Side-chain replacements in an antibody Fv directed at bacterial ferredoxin

The starting design is an antibody Fv modelled against a bacterial ferredoxin, with loops from both variable domains resting on the target. All structures and binding effects described here come from computation, and none has been measured.

Target: MAYVITRRCVGVCDTRCVDACPVECISGPAPPEALRGGKVSGAQLFVDPDGCIDCNACLPVCPAGAIFPEHELPLAYAEDAARNASFFRPDAA

Starting design: VH: QVQLLQSGAELVRPGSSVKISCKASGYTFTKSLMHWVKQRPGQGLEWIGQILPLYDSAHYNGNFRDKATLTADKSSSTAYMHLSSLTSEDSAVYFCAREADDDLSLDYWGQGTLVTVSA VL: DIQMTQSPASLSVSVGETVTITCRASENIDNFLIWYQQKQGKSPQLLVYAASKLADGVPSRFSGSGSGTQYSLKINSLQSEDFGSYYCQHNGEGPSTFGAGTKLEIK

Predicted starting complex, target first:
């Protein structure tokens, strides 16, 4: 089971979750310093589900409340798990 | 039965500060987002920000970044909003509202706290 | 940030008429659209979430619709208790925003 970054991250991109991840499985479409503070419109960070070790280190540091373990993912964000996976594997289903 | 009970009306002077409380009951306070909303007399709703009480992590509307500070006390299930450097523009009713876990709506609202800033 | 443009600002109608209130988002919000009713002197109350789903206890004369950037709240066969203000809200992608509101006055 992996953690998921939801679209709540868009426009915030605090990036503390990147530094918190011990296995470095969190990234986005640009380096963290370019994304930080919502500097890139429409951008968010994502968790690589294949790398995630379920440690919960990223969730507490997110000021937007954008990060969830997959089994606690709000129903409104049901598709966001696939969005995280697709960032790392474009043809993932 | 979810309830959000806010502190009473405040009459304050310009340049001072005020702290509004929102005591929650009937749900797991720490794991649901709490939102704060401003409504000036005869005006619409304006989103101030949100807080996740479990980690005291807050995010703000840019217009309120230097005005409002959101905190939470997990032991008393109470959310707080501190407003600083008050002016007449801050005279309003302030609401707390819980975000529903699955549909992201604000499904329960406090009764509102009237703040009047008067010279 | 996403801007919500709500229209009309006010509306005066008779009981039994059908009313439509609209909200336009500046960007696609993927049905993260919520409607509230606020009666004078009261807290807002949830009417519709996920653009089209009625909250518990909301009469079936209310309906929400739309997608992308265009959303509507419809009130069929208006009742006298429906007067008040109506607000749309975007929540769930970035900072939340409200529409400016629609004041519904009953003749």
């Amino acid at each position: 089971m992996a953690y998921v970054i939801t679209r709540r991250c868009v426009g915030v991109c605090d990036t503390r979750c990147v530094d918190a991840c011990p296995v470095e499985c969190i990234s986005g479409p640009a380096p963290p310093e370019a994304l930080r503070g919502g500097k890139v419109s429409g951008a968010q960070l994502f968790v690589d589900p294949d790398g995630c070790i379920d440690c919960n280190a990223c969730l507490p540091v997110c000021p937007a409340g954008a990060i969830f373990p997959e089994h606690e993912l709000p129903l409104a964000y049901a598709e966001d798990a696939a969005r995280n996976a697709s960032f790392f594997r474009p043809d993932a289903a | 039965q979810v309830q959000l009970l806010q502190s009473g009306a405040e009459l304050v002077r310009p340049g001072s500060s005020v702290k509004i409380s929102c005591k929650a009951s009937g749900y797991t306070f720490t794991k649901s987002l709490m939102h704060w909303v401003k409504q000036r007399p005869g005006q619409g709703l304006e989103w101030i920000g949100q807080i996740l009480p479990l980690y005291d992590s807050a995010h703000y509307n840019g217009n309120f970044r230097d005005k409002a500070t959101l905190t939470a006390d997990k032991s008393s299930s109470t959310a707080y909003m501190h407003l600083s450097s008050l002016t007449s523009e801050d005279s309003a009713v302030y609401f707390c509202a819980r975000e529903a876990d699955d549909d992201l709506s604000l499904d329960y609202w406090g009764q509102g706290t009237l703040v009047t800033v008067s010279a | 940030d996403i801007q919500m443009t709500q229209s009309p600002a006010s509306l005066s109608v008779s009981v039994g008429e059908t009313v439509t209130i609209t909200c336009r988002a500046s960007e696609n919000i993927d049905n993260f659209l919520i409607w509230y009713q606020q009666k004078q002197g009261k807290s807002p109350q949830l009417l519709v979430y996920a653009a089209s789903k009625l909250a518990d206890g909301v009469p079936s004369r209310f309906s929400g619709s739309g997608s992308g950037t265009q959303y509507s709240l419809k009130i069929n066969s208006l009742q006298s208790e429906d007067f008040g203000s109506y607000y749309c809200q975007h929540n769930g992608e970035g900072p939340s925003t409200f529409g400016a509101g629609t004041k519904l006055e009953i003749k």

Residues are numbered sequentially along each chain, without an antibody numbering scheme. H: and L: mark the heavy and light chains, and unprefixed residues belong to the target.

The helical residues Arg7 and Arg8 form salt bridges with L:Asp30 and H:Glu99, respectively. CDR-H3 lies along the loop from Leu75 to Tyr77, while CDR-H2 covers Val12, Leu59 and Pro60 and hydrogen-bonds to the Ala64 backbone. CDR-L3 runs beside Arg7, Val10 and Tyr77. Each step below alters the current lead, the best design so far, and is judged against it.

The first step is H:L33K/H:S57T, and predicted affinity increases. In CDR-H1, H:Leu33 only grazes Arg8, whereas lysine packs against Arg8 and Gly65 and donates a hydrogen bond to the Gly65 backbone, at the price of bringing two positive charges together. In CDR-H2, threonine's extra methyl group turns a marginal contact into packing on Pro63. Elsewhere, H:Gln50 gains a hydrogen bond to Arg8 and L:Phe32 reaches Ala76. Either replacement could account for the gain, and both are carried forward.

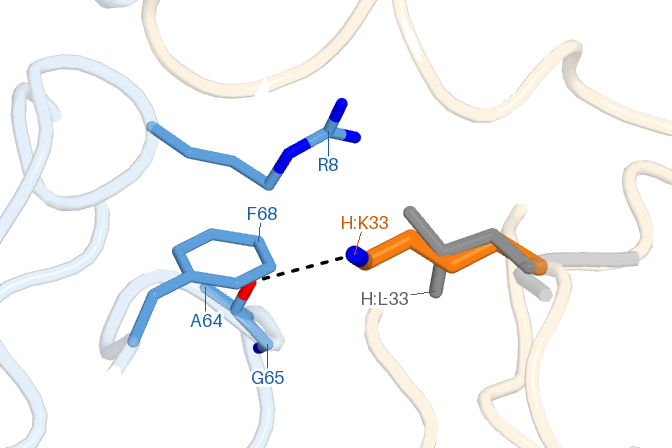
H:L33K near Arg8, Ala64 and Gly65, with the old side chain gray, the new one orange and target residues blue, as in all close-ups. Dashes in these pictures mark polar contacts in a single prediction; the text follows the consensus of the predictions, so the two can differ.

With L:F32Q/L:G94R, the design is far less likely to bind, by the model. L:Phe32 in CDR-L1 packs on Arg7, Ala76 and Tyr77, and L:Gly94 in CDR-L3 makes main-chain hydrogen bonds with Arg7 and Val10. The variant trades a ring for a polar amide and adds a long cation near the target's arginines. It has no reliable pose, so the cause cannot be traced, and the lead stands.

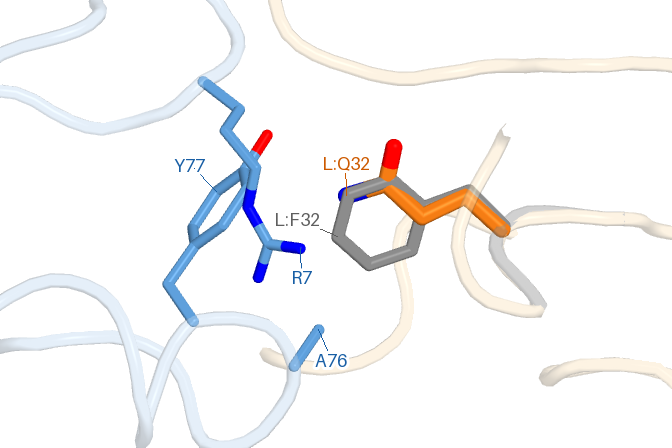
L:F32Q beside Arg7, Ala76 and Tyr77, overlaid on the lead's pose.

Next comes H:K33L/L:G94Y, for which computed binding goes down sharply. Returning to leucine removes the group that bonds to Gly65, while tyrosine puts a rigid ring where the light-chain backbone meets the target. Crowding is plausible, but the model cannot place the variant with confidence, and neither replacement is kept.

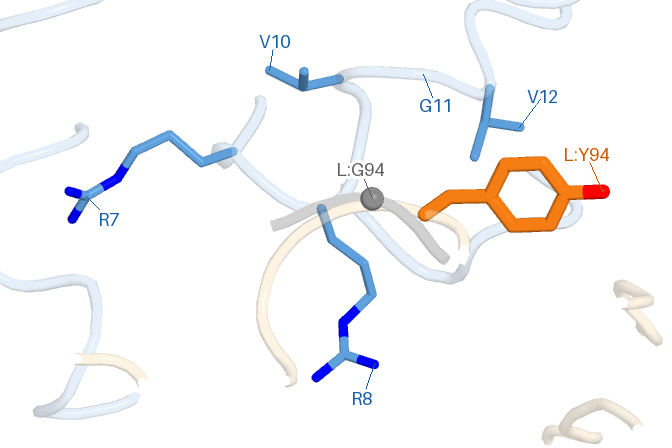
L:G94Y among Arg7, Arg8, Val10 and Val12, overlaid on the lead's pose.

Predicted affinity is much lower after H:Y55V/H:H59Y, both in CDR-H2. H:Tyr55 spans Leu59 and Pro60, but the shorter valine reaches only Pro60. Tyrosine at H:59 packs on Val12 as histidine does. Lost cover over Leu59 is the visible difference and a reasonable suspect, although this pair does not isolate it. The lead is unchanged.

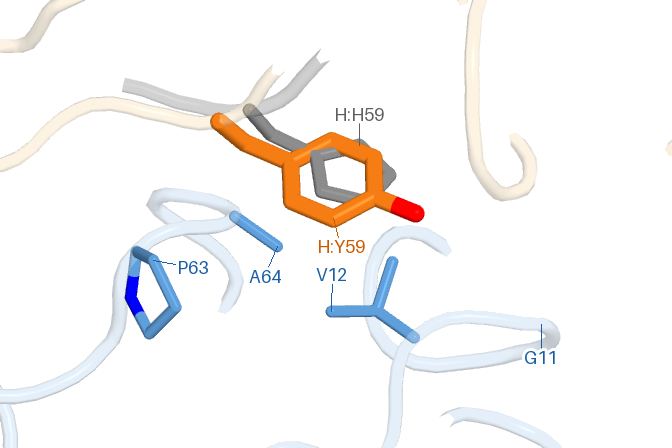
H:H59Y with Gly11, Val12, Pro63 and Ala64.

The single replacement L:G92L lowers predicted affinity greatly and is dropped. In the lead, this CDR-L3 glycine uses its main chain to hydrogen-bond with the Arg8 backbone and with Tyr77. Such a close approach probably leaves no room for a branched side chain, or needs a conformation that glycine adopts most easily. No dependable complex emerges with leucine.

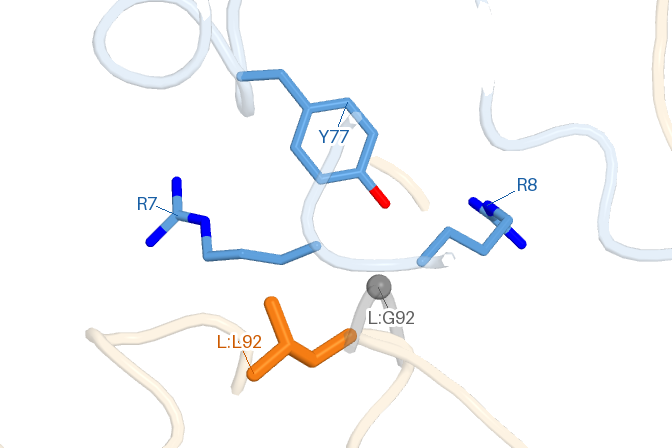
L:G92L near Arg7, Arg8 and Tyr77, overlaid on the lead's pose.

The step L:F32V makes the design more likely to bind, by the model. Valine gives up the ring's packing on Arg7, Ala76 and Tyr77 and only brushes the first two. Around it, however, L:Asp30 now packs on Arg7, L:Asn91 hydrogen-bonds through its backbone to Arg8, and H:Asp102 gains a main-chain bond with Leu75. The smaller side chain may let neighbouring loops settle closer, which would outweigh its own lost contacts. This variant becomes the current lead.

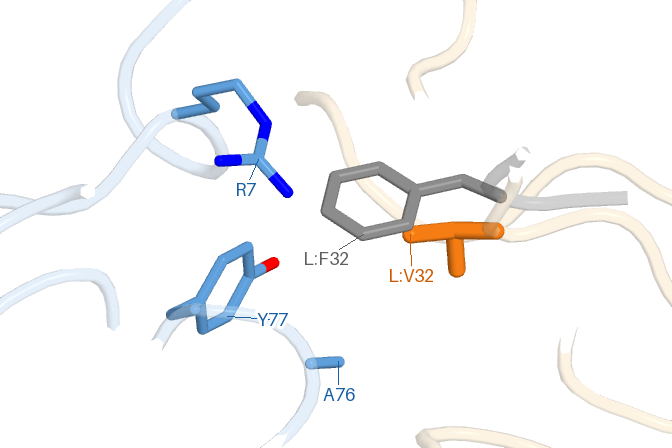
L:F32V with Arg7, Ala76 and Tyr77.

When L:G94R is made alone, computed binding falls steeply. The glycine it replaces pairs with the backbones of Arg8 and Val10, and the variant yields no trustworthy pose. In this background, arginine enters a region that already holds Arg8 and H:Lys33, so excess positive charge is a possible explanation. The lead keeps glycine.

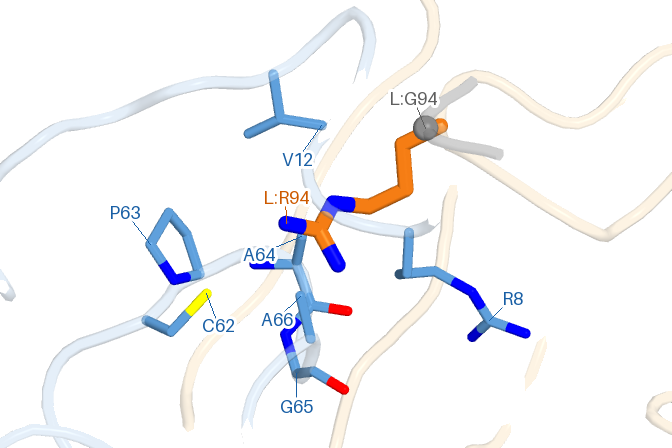
L:G94R near Arg8, Val12 and the Cys62 to Ala66 loop, overlaid on the lead's pose.

For H:A58L/H:E99D/H:L104K, predicted affinity is far lower. H:Ala58 in CDR-H2 sits at the fringe of Pro63. In CDR-H3, H:Glu99 forms the salt bridge to Arg8 and H:Leu104 packs on Ala76 and Tyr77. Aspartate retains the charge with less reach, and lysine brings a charge to a largely nonpolar contact. Either could be costly, but no confident placement is found, and all three are discarded.

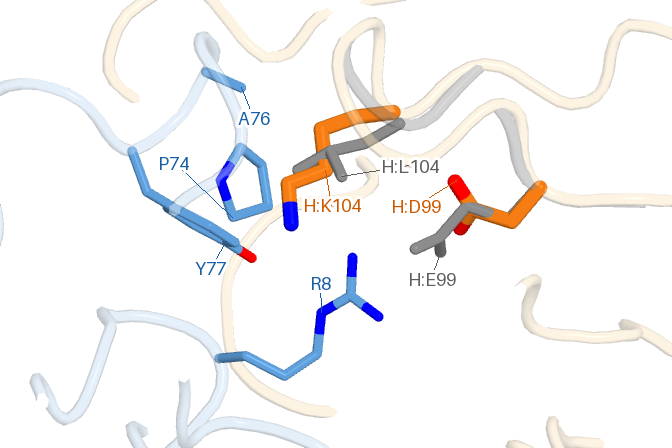
H:L104K and H:E99D near Arg8, Pro74, Ala76 and Tyr77, overlaid on the lead's pose.

The pair H:L104V/L:D30P brings a large decrease in predicted affinity. Valine still packs on Ala76 and Tyr77. Proline, in CDR-L1, makes no lasting contact, whereas L:Asp30 packs on Arg7 and forms salt bridges to Arg7 and Arg83. Hydrogen bonds from L:Asn91 and L:Gly92 to Arg8 and from H:Asp102 to Leu75 are also lost, though L:Asn91 finds Tyr77. The missing carboxylate seems the likelier cause, and the lead stays.

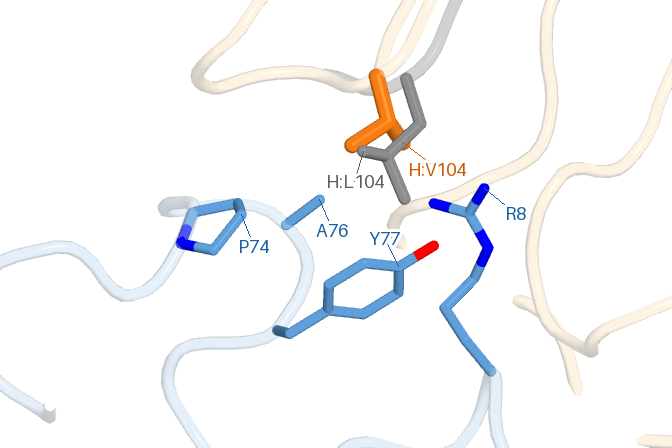
H:L104V with Arg8, Pro74, Ala76 and Tyr77.

Combining L:D30E/L:V32F/L:G94Y leaves the design much less likely to bind, by the model, and it is set aside. Glutamate preserves the charge facing Arg7 and Arg83, but phenylalanine reverses a favorable replacement and tyrosine again adds bulk beside Arg8 and Val10. The pose is too uncertain to apportion the loss, though both variants with L:Tyr94 have fared badly.

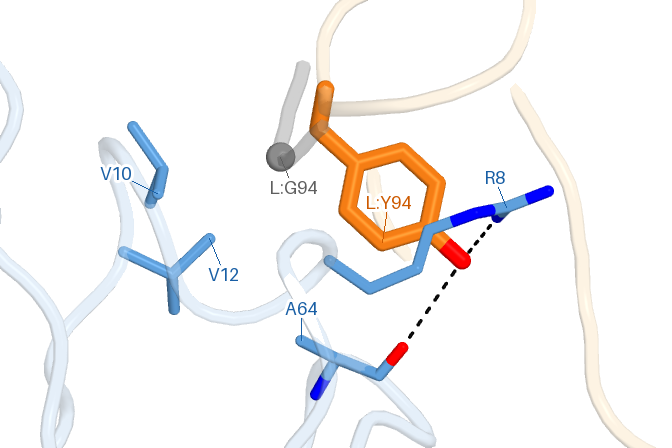
L:G94Y with Arg8, Val10, Val12 and Ala64.

With H:L104H alone, computed binding goes down a long way, and the model finds no settled pose. Leucine offers Ala76 and Tyr77 an aliphatic surface, while histidine is flat and polar, with nitrogens that need hydrogen-bond partners. This patch appears to prefer the hydrocarbon, and leucine is retained.

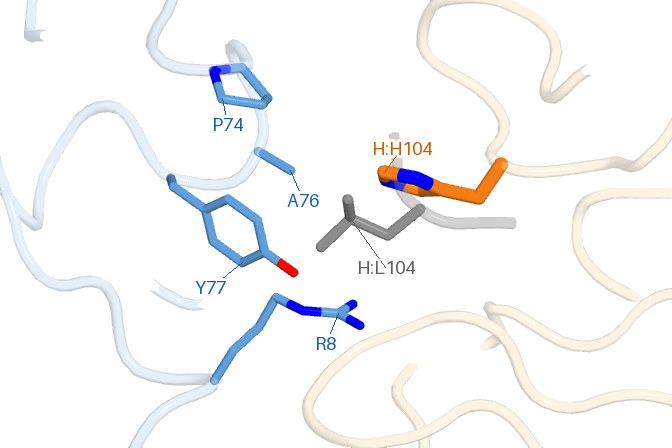
H:L104H beside Arg8, Pro74, Ala76 and Tyr77.

The next step is H:K33Q/L:D30E/L:G94R, and predicted affinity is higher. Glutamine gives up lysine's hydrogen bond to Gly65 and lies only loosely against the target, but it removes a positive charge from beside Arg8. L:Arg94 packs on Arg8 and Val12 despite its own like charge, keeping the main-chain bond to Val10 but not that to Arg8. L:Glu30 maintains the salt bridges to Arg7 and Arg83, while coming near the similarly charged Glu79. Hydrogen bonds from H:Gln50 and L:Asn91 to Arg8, and from H:Asp102 to the Leu75 backbone, are lost, though the main-chain pairing with Leu75 remains.

All three replacements enter the current lead. L:G94R accompanied large predicted losses whenever H:Lys33 was present, which suggests that the surroundings of Arg8 accept one added cation but not two. That remains an inference, because L:30 changes in the same step.

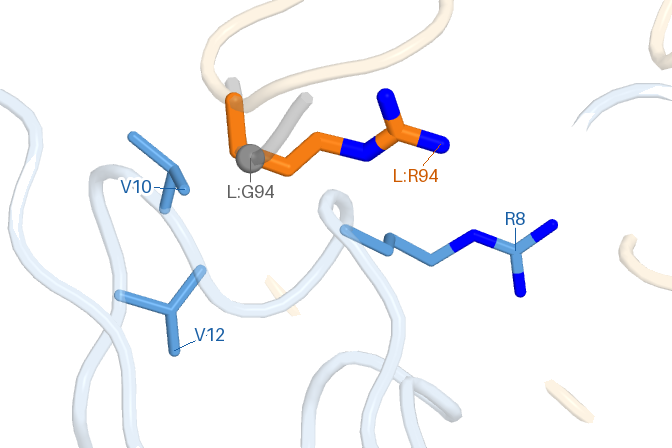
L:G94R with Arg8, Val10 and Val12.

Predicted affinity decreases markedly with L:V32P, which is not adopted. L:Val32 makes only glancing contact with Arg7 and Ala76, so lost packing hardly explains the result. Proline lacks an amide hydrogen and restricts the backbone, and it may distort the loop that presents L:Glu30, although there is no reliable pose to confirm this.

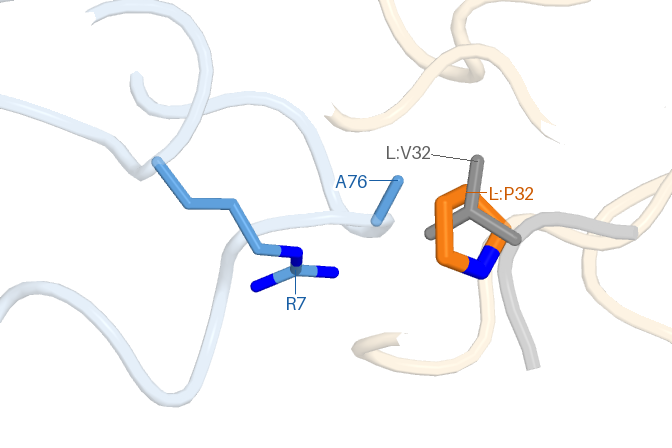
L:V32P next to Arg7 and Ala76.

After H:T57L/L:E30W, computed binding goes down. Leucine extends the packing at H:57 from Pro63 to Pro60 and Val61. Tryptophan still rests on Arg7 but cannot form the salt bridges to Arg7 and Arg83. The wider nonpolar contact apparently fails to repay that loss, and the value of leucine by itself is unknown. The lead is retained.

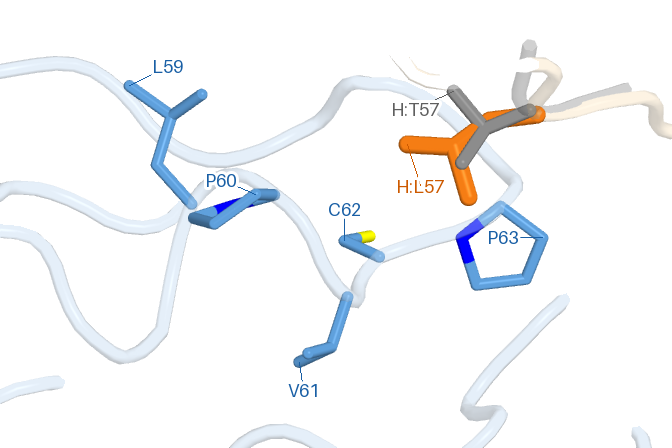
H:T57L along the stretch from Leu59 to Pro63.

The design carrying H:Q33R/H:Y55L/H:D102W is far less likely to bind, by the model, and is not kept. Arginine restores a cation near Arg8 with L:Arg94 already present, and leucine removes the ring lying over Leu59 and Pro60. Tryptophan greatly enlarges a CDR-H3 residue that packs on Leu75 and pairs with the backbones of Leu75 and Ala76. Each is a plausible liability, and the uncertain pose cannot separate them.

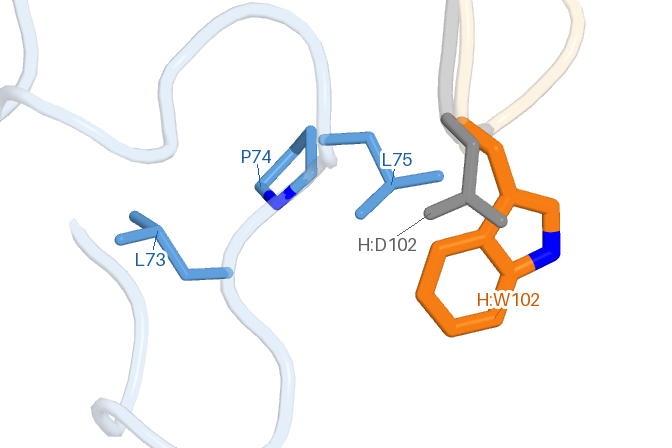
H:D102W near Leu73, Pro74 and Leu75, overlaid on the lead's pose.

In CDR-H3, H:E99D/H:D101T/H:D102Y gives a much lower predicted affinity and no convincing complex. The step shortens the partner of Arg8, removes an acid that just reaches Pro74, and places a ring at the main-chain contact with Leu75 and Ala76. Weaker attraction to Arg8 or a reshaped loop could be responsible. The lead does not change.

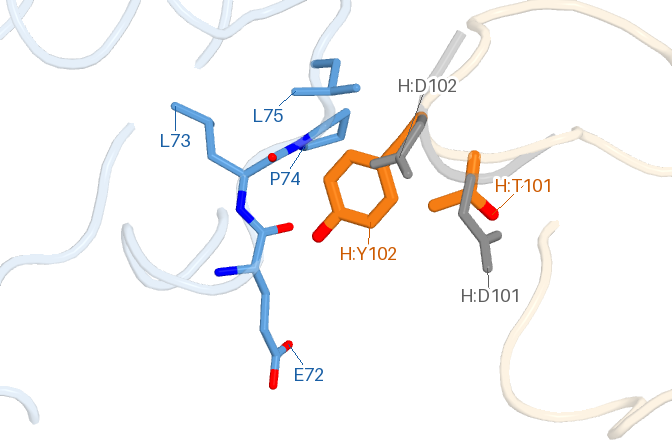
H:D102Y and H:D101T beside Glu72 to Leu75, overlaid on the lead's pose.

On its own, L:E30L sends computed binding down heavily, with no pose the model can support. Leucine would avoid repulsion from Glu79, but it offers no charge to Arg7 or Arg83. Together with the proline and tryptophan variants, this points to a need for a carboxylate here, and glutamate stays.

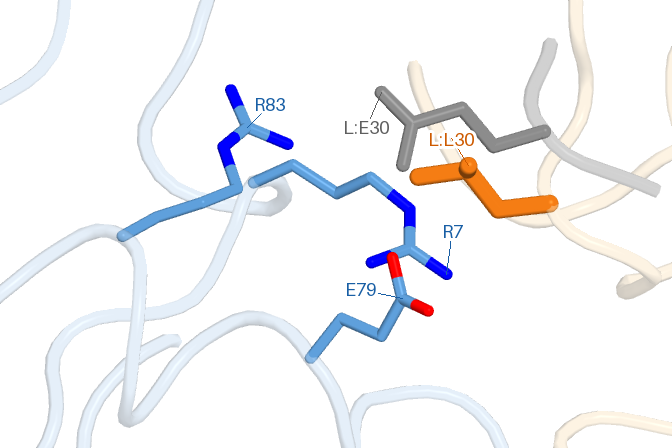
L:E30L with Arg7, Glu79 and Arg83.

For H:T57Y/L:E30D/L:G92F, predicted affinity decreases greatly and the lead again stands. Tyrosine enlarges the residue on Pro63, aspartate restores an acid that served earlier leads, and phenylalanine replaces the glycine bonded to Arg8 and Tyr77. The variant cannot be placed reliably. The earlier result with L:G92L makes phenylalanine the chief suspect, without clearing the others.

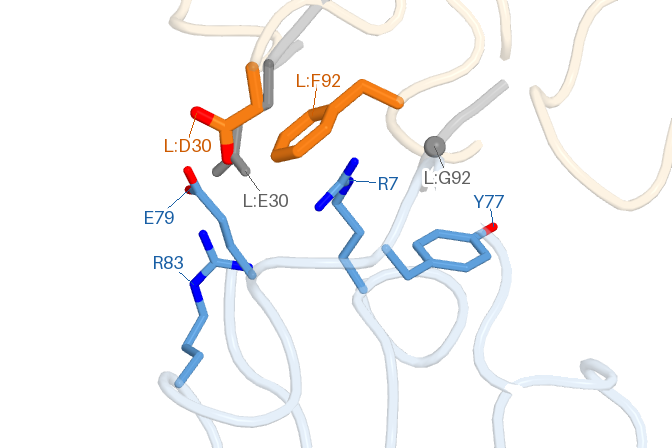
L:E30D and L:G92F near Arg7, Tyr77, Glu79 and Arg83, overlaid on the lead's pose.

The best design overall is the lead formed by H:K33Q/L:D30E/L:G94R. It differs from the start by H:L33Q/H:S57T/L:D30E/L:F32V/L:G94R, its interface is modelled with confidence, and its predicted affinity is far higher.

Final design: VH: QVQLLQSGAELVRPGSSVKISCKASGYTFTKSQMHWVKQRPGQGLEWIGQILPLYDTAHYNGNFRDKATLTADKSSSTAYMHLSSLTSEDSAVYFCAREADDDLSLDYWGQGTLVTVSA VL: DIQMTQSPASLSVSVGETVTITCRASENIENVLIWYQQKQGKSPQLLVYAASKLADGVPSRFSGSGSGTQYSLKINSLQSEDFGSYYCQHNGERPSTFGAGTKLEIK

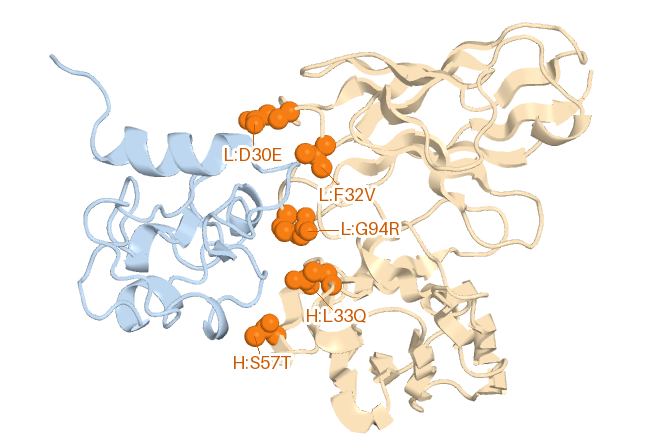
The whole final complex, with the target pale blue, the binder pale orange and side chains that differ from the start as orange spheres.

The predictions favor a binder that meets this ferredoxin's arginines with acids: aspartate or glutamate at L:30 for Arg7 and Arg83, and glutamate at H:99 for Arg8. They favor close main-chain contact through L:Gly92 and H:Asp102, an aliphatic H:Leu104 on Ala76 and Tyr77, and a small valine at L:32. In CDR-H2, the best design keeps H:Gln50 bonded to Ala64, H:Tyr55 over Leu59 and Pro60, H:Thr57 on Pro63 and H:His59 on Val12, though none is tested alone. Arginine at L:94 is favored in the company of H:Gln33 and L:Glu30.

The clearest things to avoid, by the model, are an uncharged residue at L:30, bulk at L:92, proline at L:32 and histidine at H:104. Less certainly, the predictions disfavor tyrosine at L:94, large rings at H:102, a shorter acid at H:99, and positive charges at both H:33 and L:94 beside Arg8.